A surface that mixes charged side chains, tryptophan rings and exposed backbone poses three chemical problems at once: a partner must complement the charges, cover the rings and replace the hydrogen bonds lost when water leaves. The target here, a bacterial BON domain-containing protein, presents such a surface to an antibody Fv.

Target sequence: MTVHDPKPPLPASYRIRVDGLLDDRWVPWFDGLTLSRDGNGTTTLRGPVPDQAALHGLLVKIRDLGIILISVEVLDLPNTRPRQQL

Starting Fv: VH: EVQLVQSGAEVKKPGSSVKVSCKASGGKFRKLVISWVRQAPGQGLEWMGGIVIIFDDTNYAQKFQGRVTITADESTSTAYMELSSLRSEDTAVYYCARLNPANLYFMIWGQGTLVTVSS VL: NFMLTQPHSVSESPGKTVTISCTRSSGSIDDNDVYWYQQRPGSAPTTVIYRNDQRASGVPDRFSGSIDSSSNSASLTISGLKTEDEADYYCQSGESLDSQAVFGGGTKLTVL

Co-folded model of the target and the binder:
């Protein structure tokens, strides 16, 4: 039931935290997110993520390296997005 | 779950080379970081070097620089360690192990390959 | 570049508690996480403690890890010793992917 003409989702910015320290050689692999080492033994990946498929792709990259995901947090929500119903 | 299976034991003469294989299964091979660690009889663990497979980025312990070559073959999901100019002191069990690149610990170990160097 | 020093051997009776030390030669033990591996004869090492004090999956709670900043050391403590705990134990640490992984010399635990 697709009566609405859905807007393309706007990118949301995410903060993804992982346990451990990743150096800058990994930056190109994480699709343009910035990496920062937090001083408490964790690494933050931050920046815009185009859609949920891209978000899951980033999480798969983290899983495949074998590193521990601490958190995934949206930093801003663009326009109100329809819930993925149907 | 990643598993690492190594090639069988070898007997080598001094001055020759050995190439030990480490086949990975259960994960995405190119996303692995593989290290090689050896253990002489009755001795402790000694790191030899490693490879970040996705970048083809190798790093070697200074003691082995110039004698060790670590490679990876994505088509067979197999990492290799080749040690040249073998001496009797190179008699050891050679392990491959998966390194966590963020925490720098060895997550999974292969079963080990005994290399004996004797005349 | 630092070294990790362990006692060559320790022994204790079943049911008792043993502590294996791992002392860092330069820099602070607090600067990098410490990992502990168990190696039974003829077998590959397996992780028992990661990130200083966290047990790996399947490791009994009688295994614990700790850090002592004042002595610049890490410790593996095994309480309620069982004969199956008889093995070699290695601590390990490291600073980056580009630096050599540092293992302690190993400690042979004998359960008498």
């Amino acid at each position: 039931m697709t009566v609405h003409d859905p807007k393309p989702p706007l990118p949301a910015s995410y903060r993804i935290r992982v346990d451990g320290l990743l150096d800058d050689r990994w930056v190109p692999w994480f699709d343009g997110l910035t990496l920062s080492r937090d001083g408490n033994g964790t690494t933050t990946l931050r920046g815009p993520v185009p859609d949920q498929a891209a978000l899951h792709g980033l999480l798969v990259k983290i899983r495949d390296l074998g590193i521990i995901l601490i958190s995934v947090e949206v930093l801003d929500l663009p326009n109100t997005r329809p819930r993925q119903q149907l | 779950e990643v598993q690492l299976v190594q090639s069988g034991a070898e007997v080598k003469k001094p001055g020759s080379s050995v190439k030990v294989s480490c086949k990975a299964s259960g994960g995405k091979f190119r996303k692995l970081v593989i290290s090689w660690v050896r253990q002489a009889p009755g001795q402790g663990l000694e790191w030899m070097g490693g490879i970040v497979i996705i970048f083809d980025d190798t790093n070697y312990a200074q003691k082995f620089q110039g004698r060790v070559t670590i490679t990876a073959d994505e088509s067979t999901s197999t990492a290799y360690m080749e040690l040249s100019s073998l001496r009797s002191e190179d008699t050891a069990v050679y392990y491959c192990a998966r390194l966590n690149p963020a925490n720098l610990y060895f997550m999974i170990w292969g079963q080990g390959t005994l290399v004996t160097v004797s005349s | 570049n630092f070294m990790l020093t362990q006692p060559h051997s320790v022994s204790e009776s079943p049911g008792k508690t043993v502590t294996i030390s791992c002392t860092r030669s330069s820099g602070s033990i607090d600067d990098n996480d410490v990992y502990w591996y168990q190696q039974r004869p003829g077998s590959a090492p397996t992780t028992v403690i990661y990130r200083n004090d966290q047990r790996a999956s399947g490791v009994p709670d009688r295994f614990s890890g700790s850090i002592d900043s004042s002595s610049n050391s890490a410790s593996l403590t095994i309480s309620g010793l069982k004969t199956e705990d008889e093995a070699d134990y290695y601590c390990q640490s490291g600073e980056s992917l580009d630096s050599q992984a540092v293992f302690g010399g190993g400690t042979k635990l004998t359960v008498l």

All structures and binding changes described here are computational predictions rather than experimental observations. Antibody residues are marked HC (heavy chain) or LC (light chain) and numbered sequentially along each chain; unmarked residues belong to the target. Each trial is built on, and compared with, the parent sequence, the best design so far.

Trial 1 swaps R to F at LC position 51, for a large predicted loss. The arginine lies against D19 and forms a salt bridge with it, whereas the variant cannot be placed reliably on the target. A phenyl ring offers a carboxylate no countercharge, which is the likely cause.

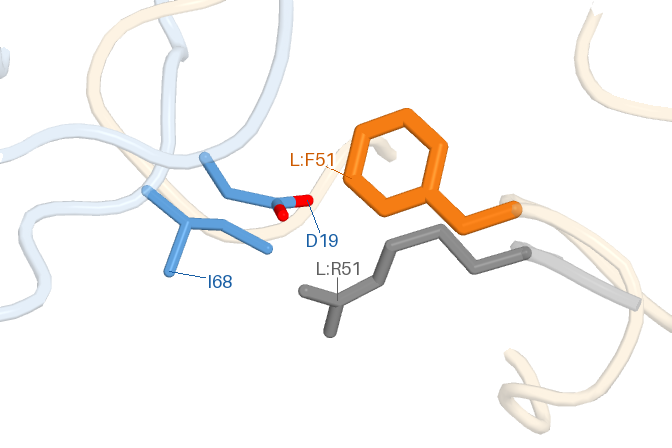
R to F at LC position 51, overlaid on the parent pose near D19 and I68, with the old side chain gray, the new one orange and target residues blue. Here and below, any dashes link polar atoms that lie close in one sampled model; the text counts only contacts that most of the models share.

Trial 2, P to L at HC position 101, ranks far worse. This CDR-H3 proline rests against W26 and I67, and leucine yields no dependable complex. Both are nonpolar, so proline's compact shape or backbone restraint probably matters.

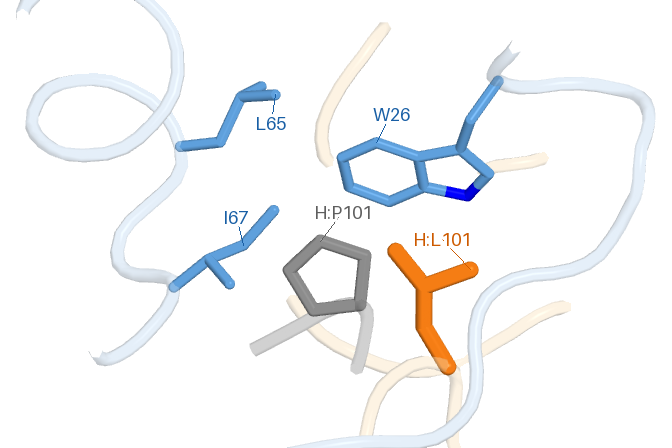
P to L at HC position 101, with W26, L65 and I67.

In trial 3, A to V at HC position 102 brings a large predicted loss. Alanine nestles among G20, L22 and I67 while its backbone hydrogen-bonds to that of L21. The valine variant's placement is uncertain; a branched side chain may hold the backbones apart.

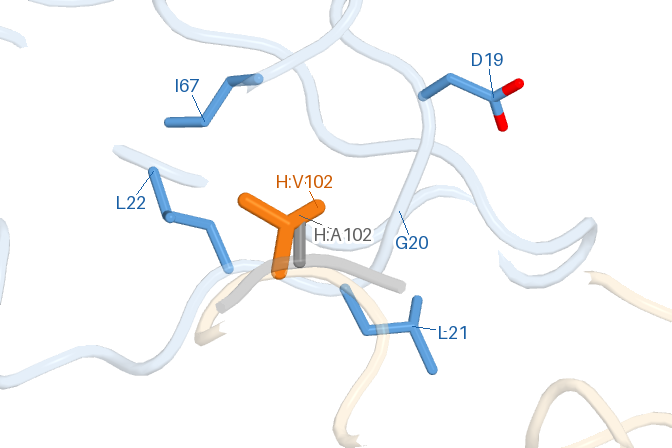
A to V at HC position 102, with D19 through L22 and I67.

Trial 4 combines K to S at HC position 28 with Y to I at LC position 50 and ranks about level. Their respective contacts with D64 and I68 lapse, while HC V33 meets W26 and HC P101 meets L22. Either the old contacts contribute little or the new ones compensate. Neither swap is kept.

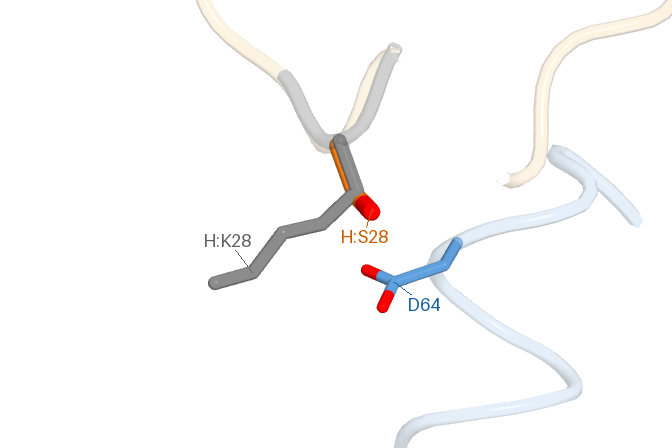
K to S at HC position 28, with D64.

Trial 5 swaps N to R at HC position 103, for a predicted gain. Asparagine hydrogen-bonds to D19; arginine forms a salt bridge there, lies against G20 and donates a hydrogen bond to the G41 backbone. Charge and reach plausibly both help. Elsewhere, HC V33 gains contact with W26, and LC R51 loses its packing against D19 but keeps the salt bridge. This variant becomes the parent sequence.

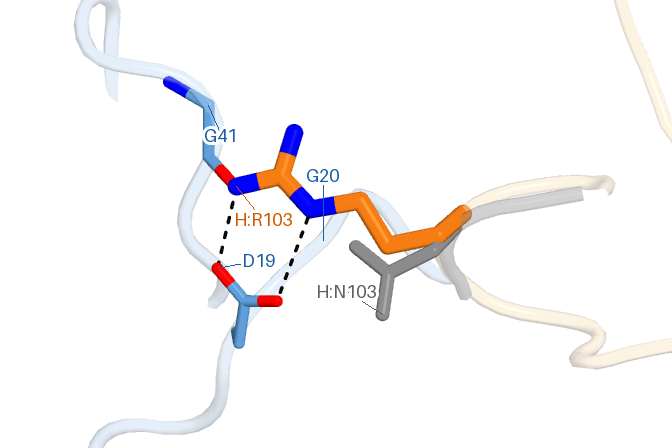
N to R at HC position 103, with D19, G20 and G41.

With P to S at HC position 101 and R to N at LC position 51, trial 6 ranks far worse. It removes the ring beside W26 and I67 and a countercharge to D19, and no credible binding mode emerges. Both positions are sensitive on their own, so either swap could be responsible.

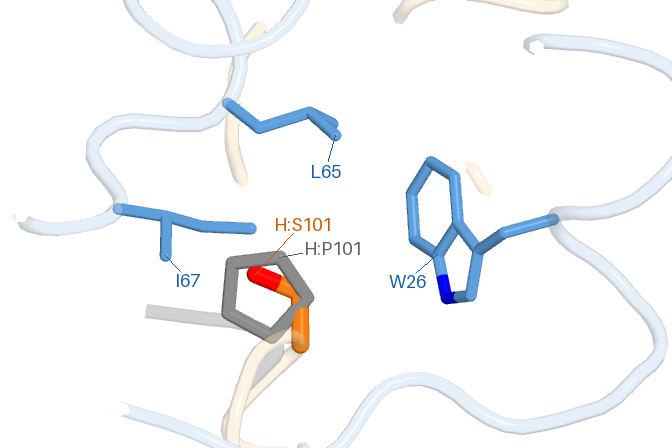
P to S at HC position 101, with W26, L65 and I67.

Trial 7 pairs I to F at HC position 54 with R to K at HC position 103, and the predicted loss is large. Phenylalanine still meets W29, and lysine keeps the D19 salt bridge and G20 contact, but the hydrogen bond to G41 disappears. HC P101 also shifts from I67 to L65, whose backbone loses a hydrogen bond from HC R98. Charge alone may not replace arginine, though the bulkier ring could equally be at fault.

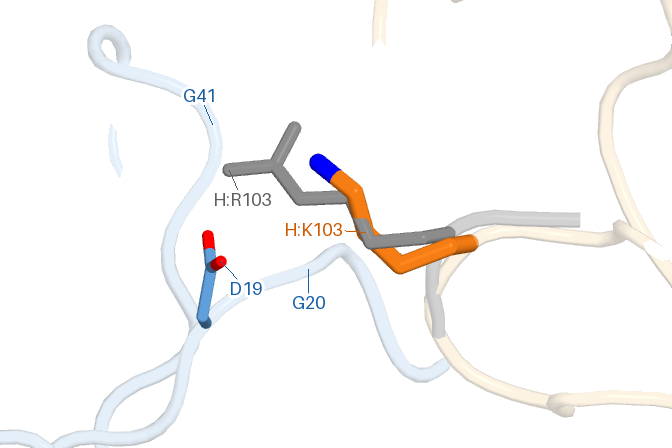
R to K at HC position 103, with D19, G20 and G41.

In trial 8, V to L at HC position 52 and D to E at HC position 57 leave the ranking essentially unchanged. Glutamate preserves the salt bridge to R25, suggesting some latitude in the acid's length. Leucine only grazes R25 and W26, where valine sits against W26, and HC V33 and HC P101 lose touch with W26 and I67 respectively. The parent sequence stands.

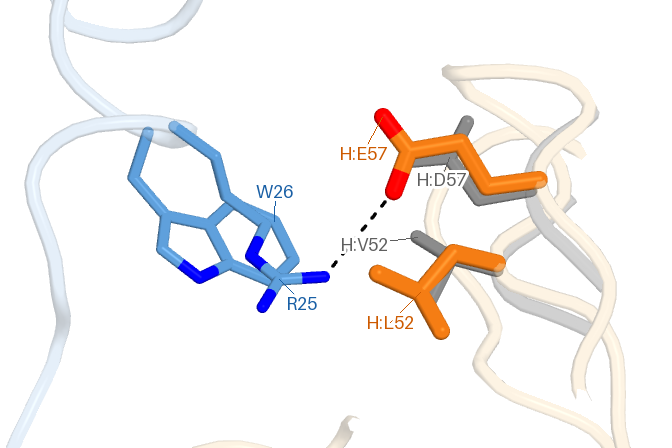
V to L at HC position 52 and D to E at HC position 57, with R25 and W26.

Trial 9, R to Y at HC position 103, gives a large predicted loss. Arginine's links to D19, G20 and G41 give way to a poorly defined complex. Tyrosine can hydrogen-bond, as the original asparagine does, but its rigid, neutral ring presumably fits the space badly.

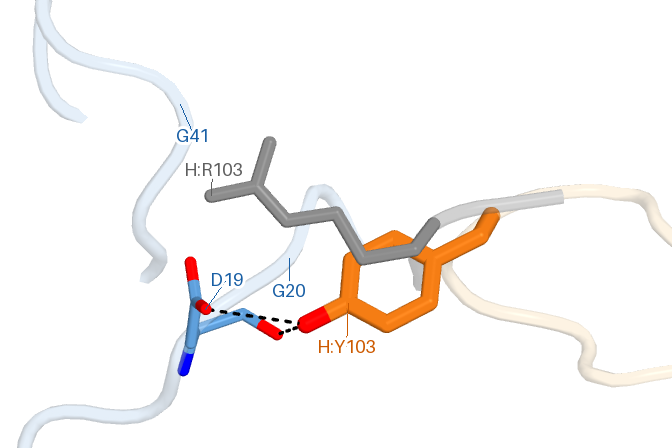
R to Y at HC position 103, with D19, G20 and G41.

Trial 10 swaps L to W at LC position 97 and ranks far worse. In the parent sequence, leucine leans on R25 and W26; tryptophan merely brushes D23 and R25. The indole seems unable to settle where leucine does.

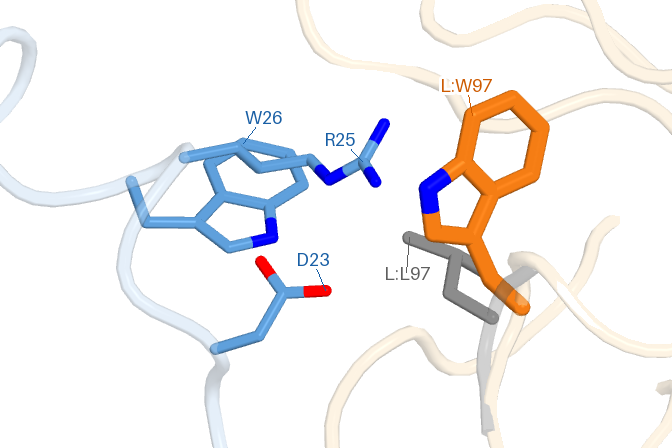
L to W at LC position 97, with D23, R25 and W26.

For trial 11, R to Y at LC position 51 accompanies L to N at LC position 97, producing a large predicted loss. Tyrosine skims D19 and I68 in place of a salt bridge, and asparagine trades leucine's packing for faint contact with D23 and R25. LC D98 also loses its salt bridge to R25. Its departure from the like-charged D23 apparently fails to compensate, as do new contacts from HC F55 to W29 and LC S99 to R25. The two swaps' effects cannot be separated.

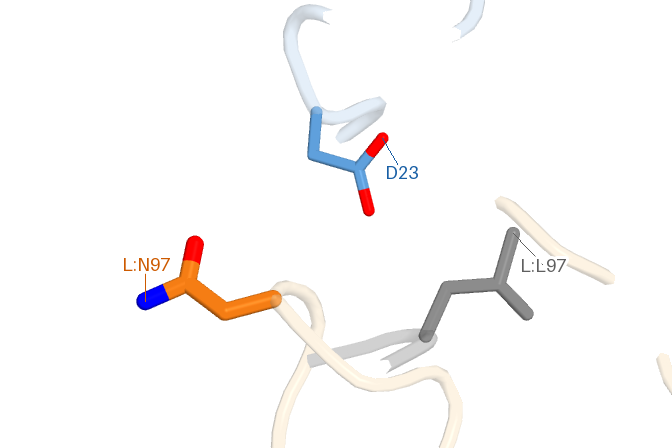
L to N at LC position 97 near D23, with the parent antibody overlaid on the new pose.

In trial 12, L to F at LC position 97 ranks worse. Phenylalanine retains contact with R25 but gives up W26. The penalty is milder than tryptophan's, consistent with a site that suits an aliphatic side chain and tolerates rings less as they grow.

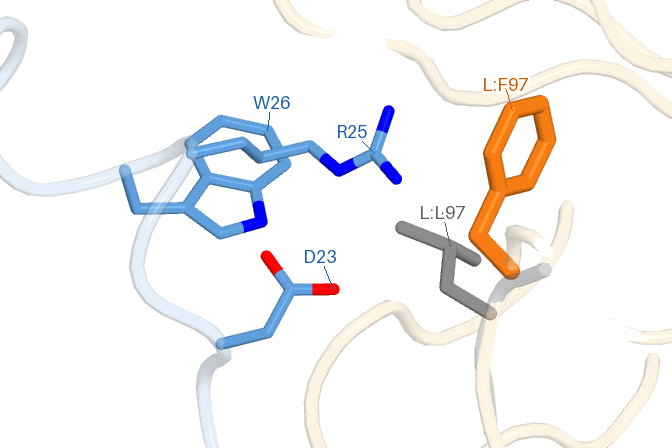
L to F at LC position 97, with D23, R25 and W26.

Trial 13 joins I to E at HC position 54 with N to G at HC position 100 and ranks far worse. Isoleucine covers W29, while asparagine lightly touches G66 and I67; the variant has no trustworthy placement. Burying a charge against tryptophan or loosening CDR-H3 with glycine could each be costly.

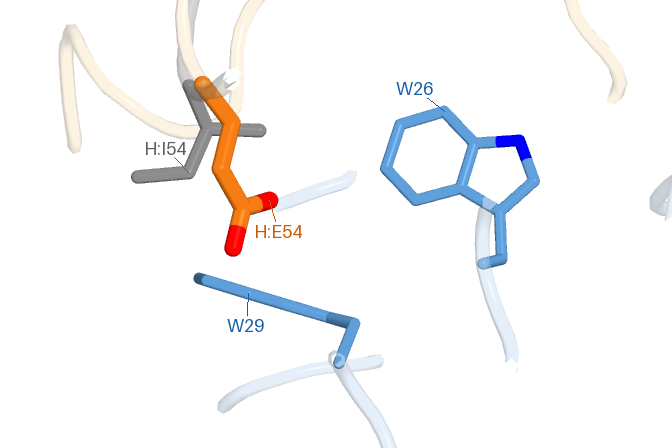
I to E at HC position 54, overlaid on the parent pose near W26 and W29.

Trial 14 makes the swap A to N at HC position 102, at a large predicted loss. Alanine's close fit against G20, L22 and I67 is replaced by an uncertain arrangement. With polar asparagine and nonpolar valine both faring badly, size is the likely constraint.

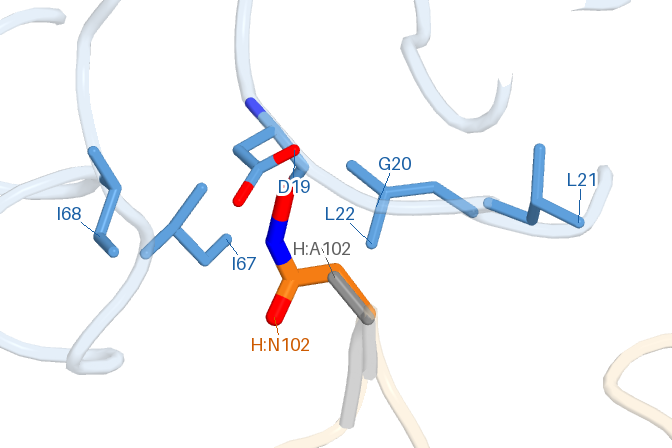
A to N at HC position 102, with D19 through L22, I67 and I68.

Trial 15 combines K to N at HC position 28 with Q to G at LC position 100 and ranks better. Asparagine sits against D64 as lysine does, and neither residue at LC position 100 engages the target consistently, so their own contacts do not explain the result. The benefit may be indirect: HC F55 now reaches W29, and LC D98 no longer lies near the like charge of D23. Neither swap can be credited alone, and both enter the parent sequence.

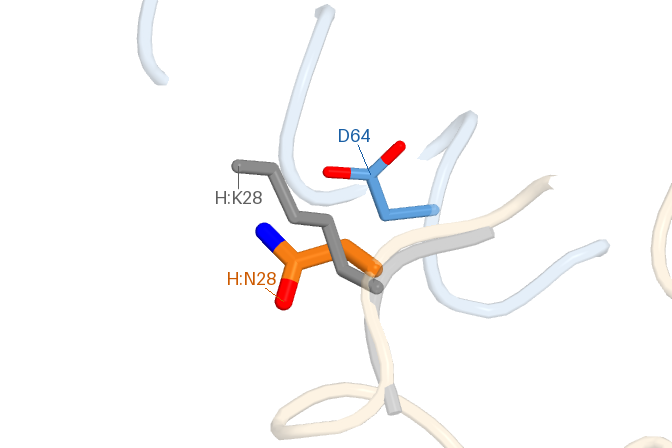
K to N at HC position 28, with D64.

In trial 16, K to A at HC position 31 brings a predicted gain and is retained. Alanine stays against W29 and D64 but gives up the salt bridge to D64. HC P101 exchanges I67 for L22, and HC F55 leaves W29. These contacts offer no clear explanation; perhaps desolvating and immobilizing lysine costs more than its ion pair returns.

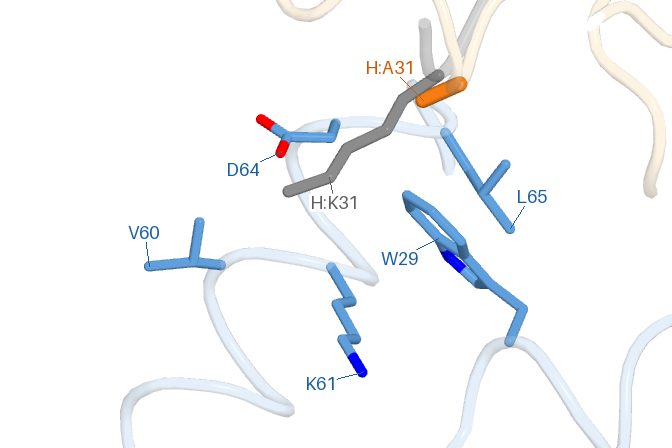
K to A at HC position 31, with W29, V60, K61, D64 and L65.

The best design overall carries HC N28, HC A31, HC R103 and LC G100. It ranks far better than the start, and its interface is modelled with confidence.

Final Fv: VH: EVQLVQSGAEVKKPGSSVKVSCKASGGNFRALVISWVRQAPGQGLEWMGGIVIIFDDTNYAQKFQGRVTITADESTSTAYMELSSLRSEDTAVYYCARLNPARLYFMIWGQGTLVTVSS VL: NFMLTQPHSVSESPGKTVTISCTRSSGSIDDNDVYWYQQRPGSAPTTVIYRNDQRASGVPDRFSGSIDSSSNSASLTISGLKTEDEADYYCQSGESLDSGAVFGGGTKLTVL

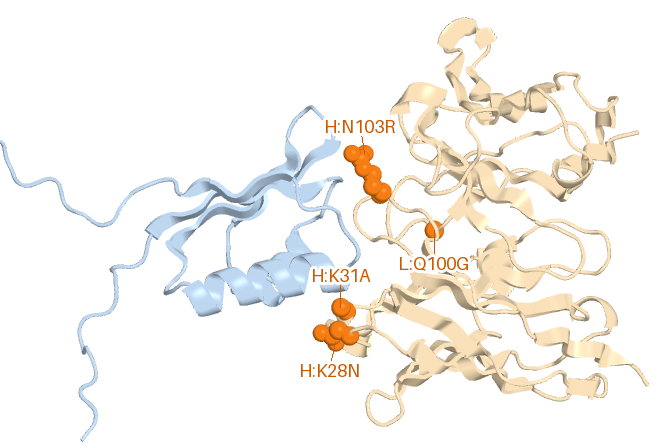
The whole final complex, with the target pale blue, the antibody pale orange and side chains that differ from the start as orange spheres.

The predictions favor a CDR-H3 that fits closely against the target's loops: proline at HC 101 beside L22 and W26, alanine at HC 102 where the backbones pair, and arginine at HC 103 reaching D19 and G41. Around it, they favor complementary charge, with LC R51 facing D19 and acids at HC 57 and LC 98 facing R25. Nonpolar residues at HC 33, 52, 54 and 55 cover W26 and W29, and leucine suits LC 97. Near D64, positive charge appears dispensable: alanine serves at HC 31, and HC N28 hydrogen-bonds to D64 in the final model. The predictions argue against replacing HC P101, enlarging HC A102, or putting aromatic rings at HC 103, LC 51 or LC 97.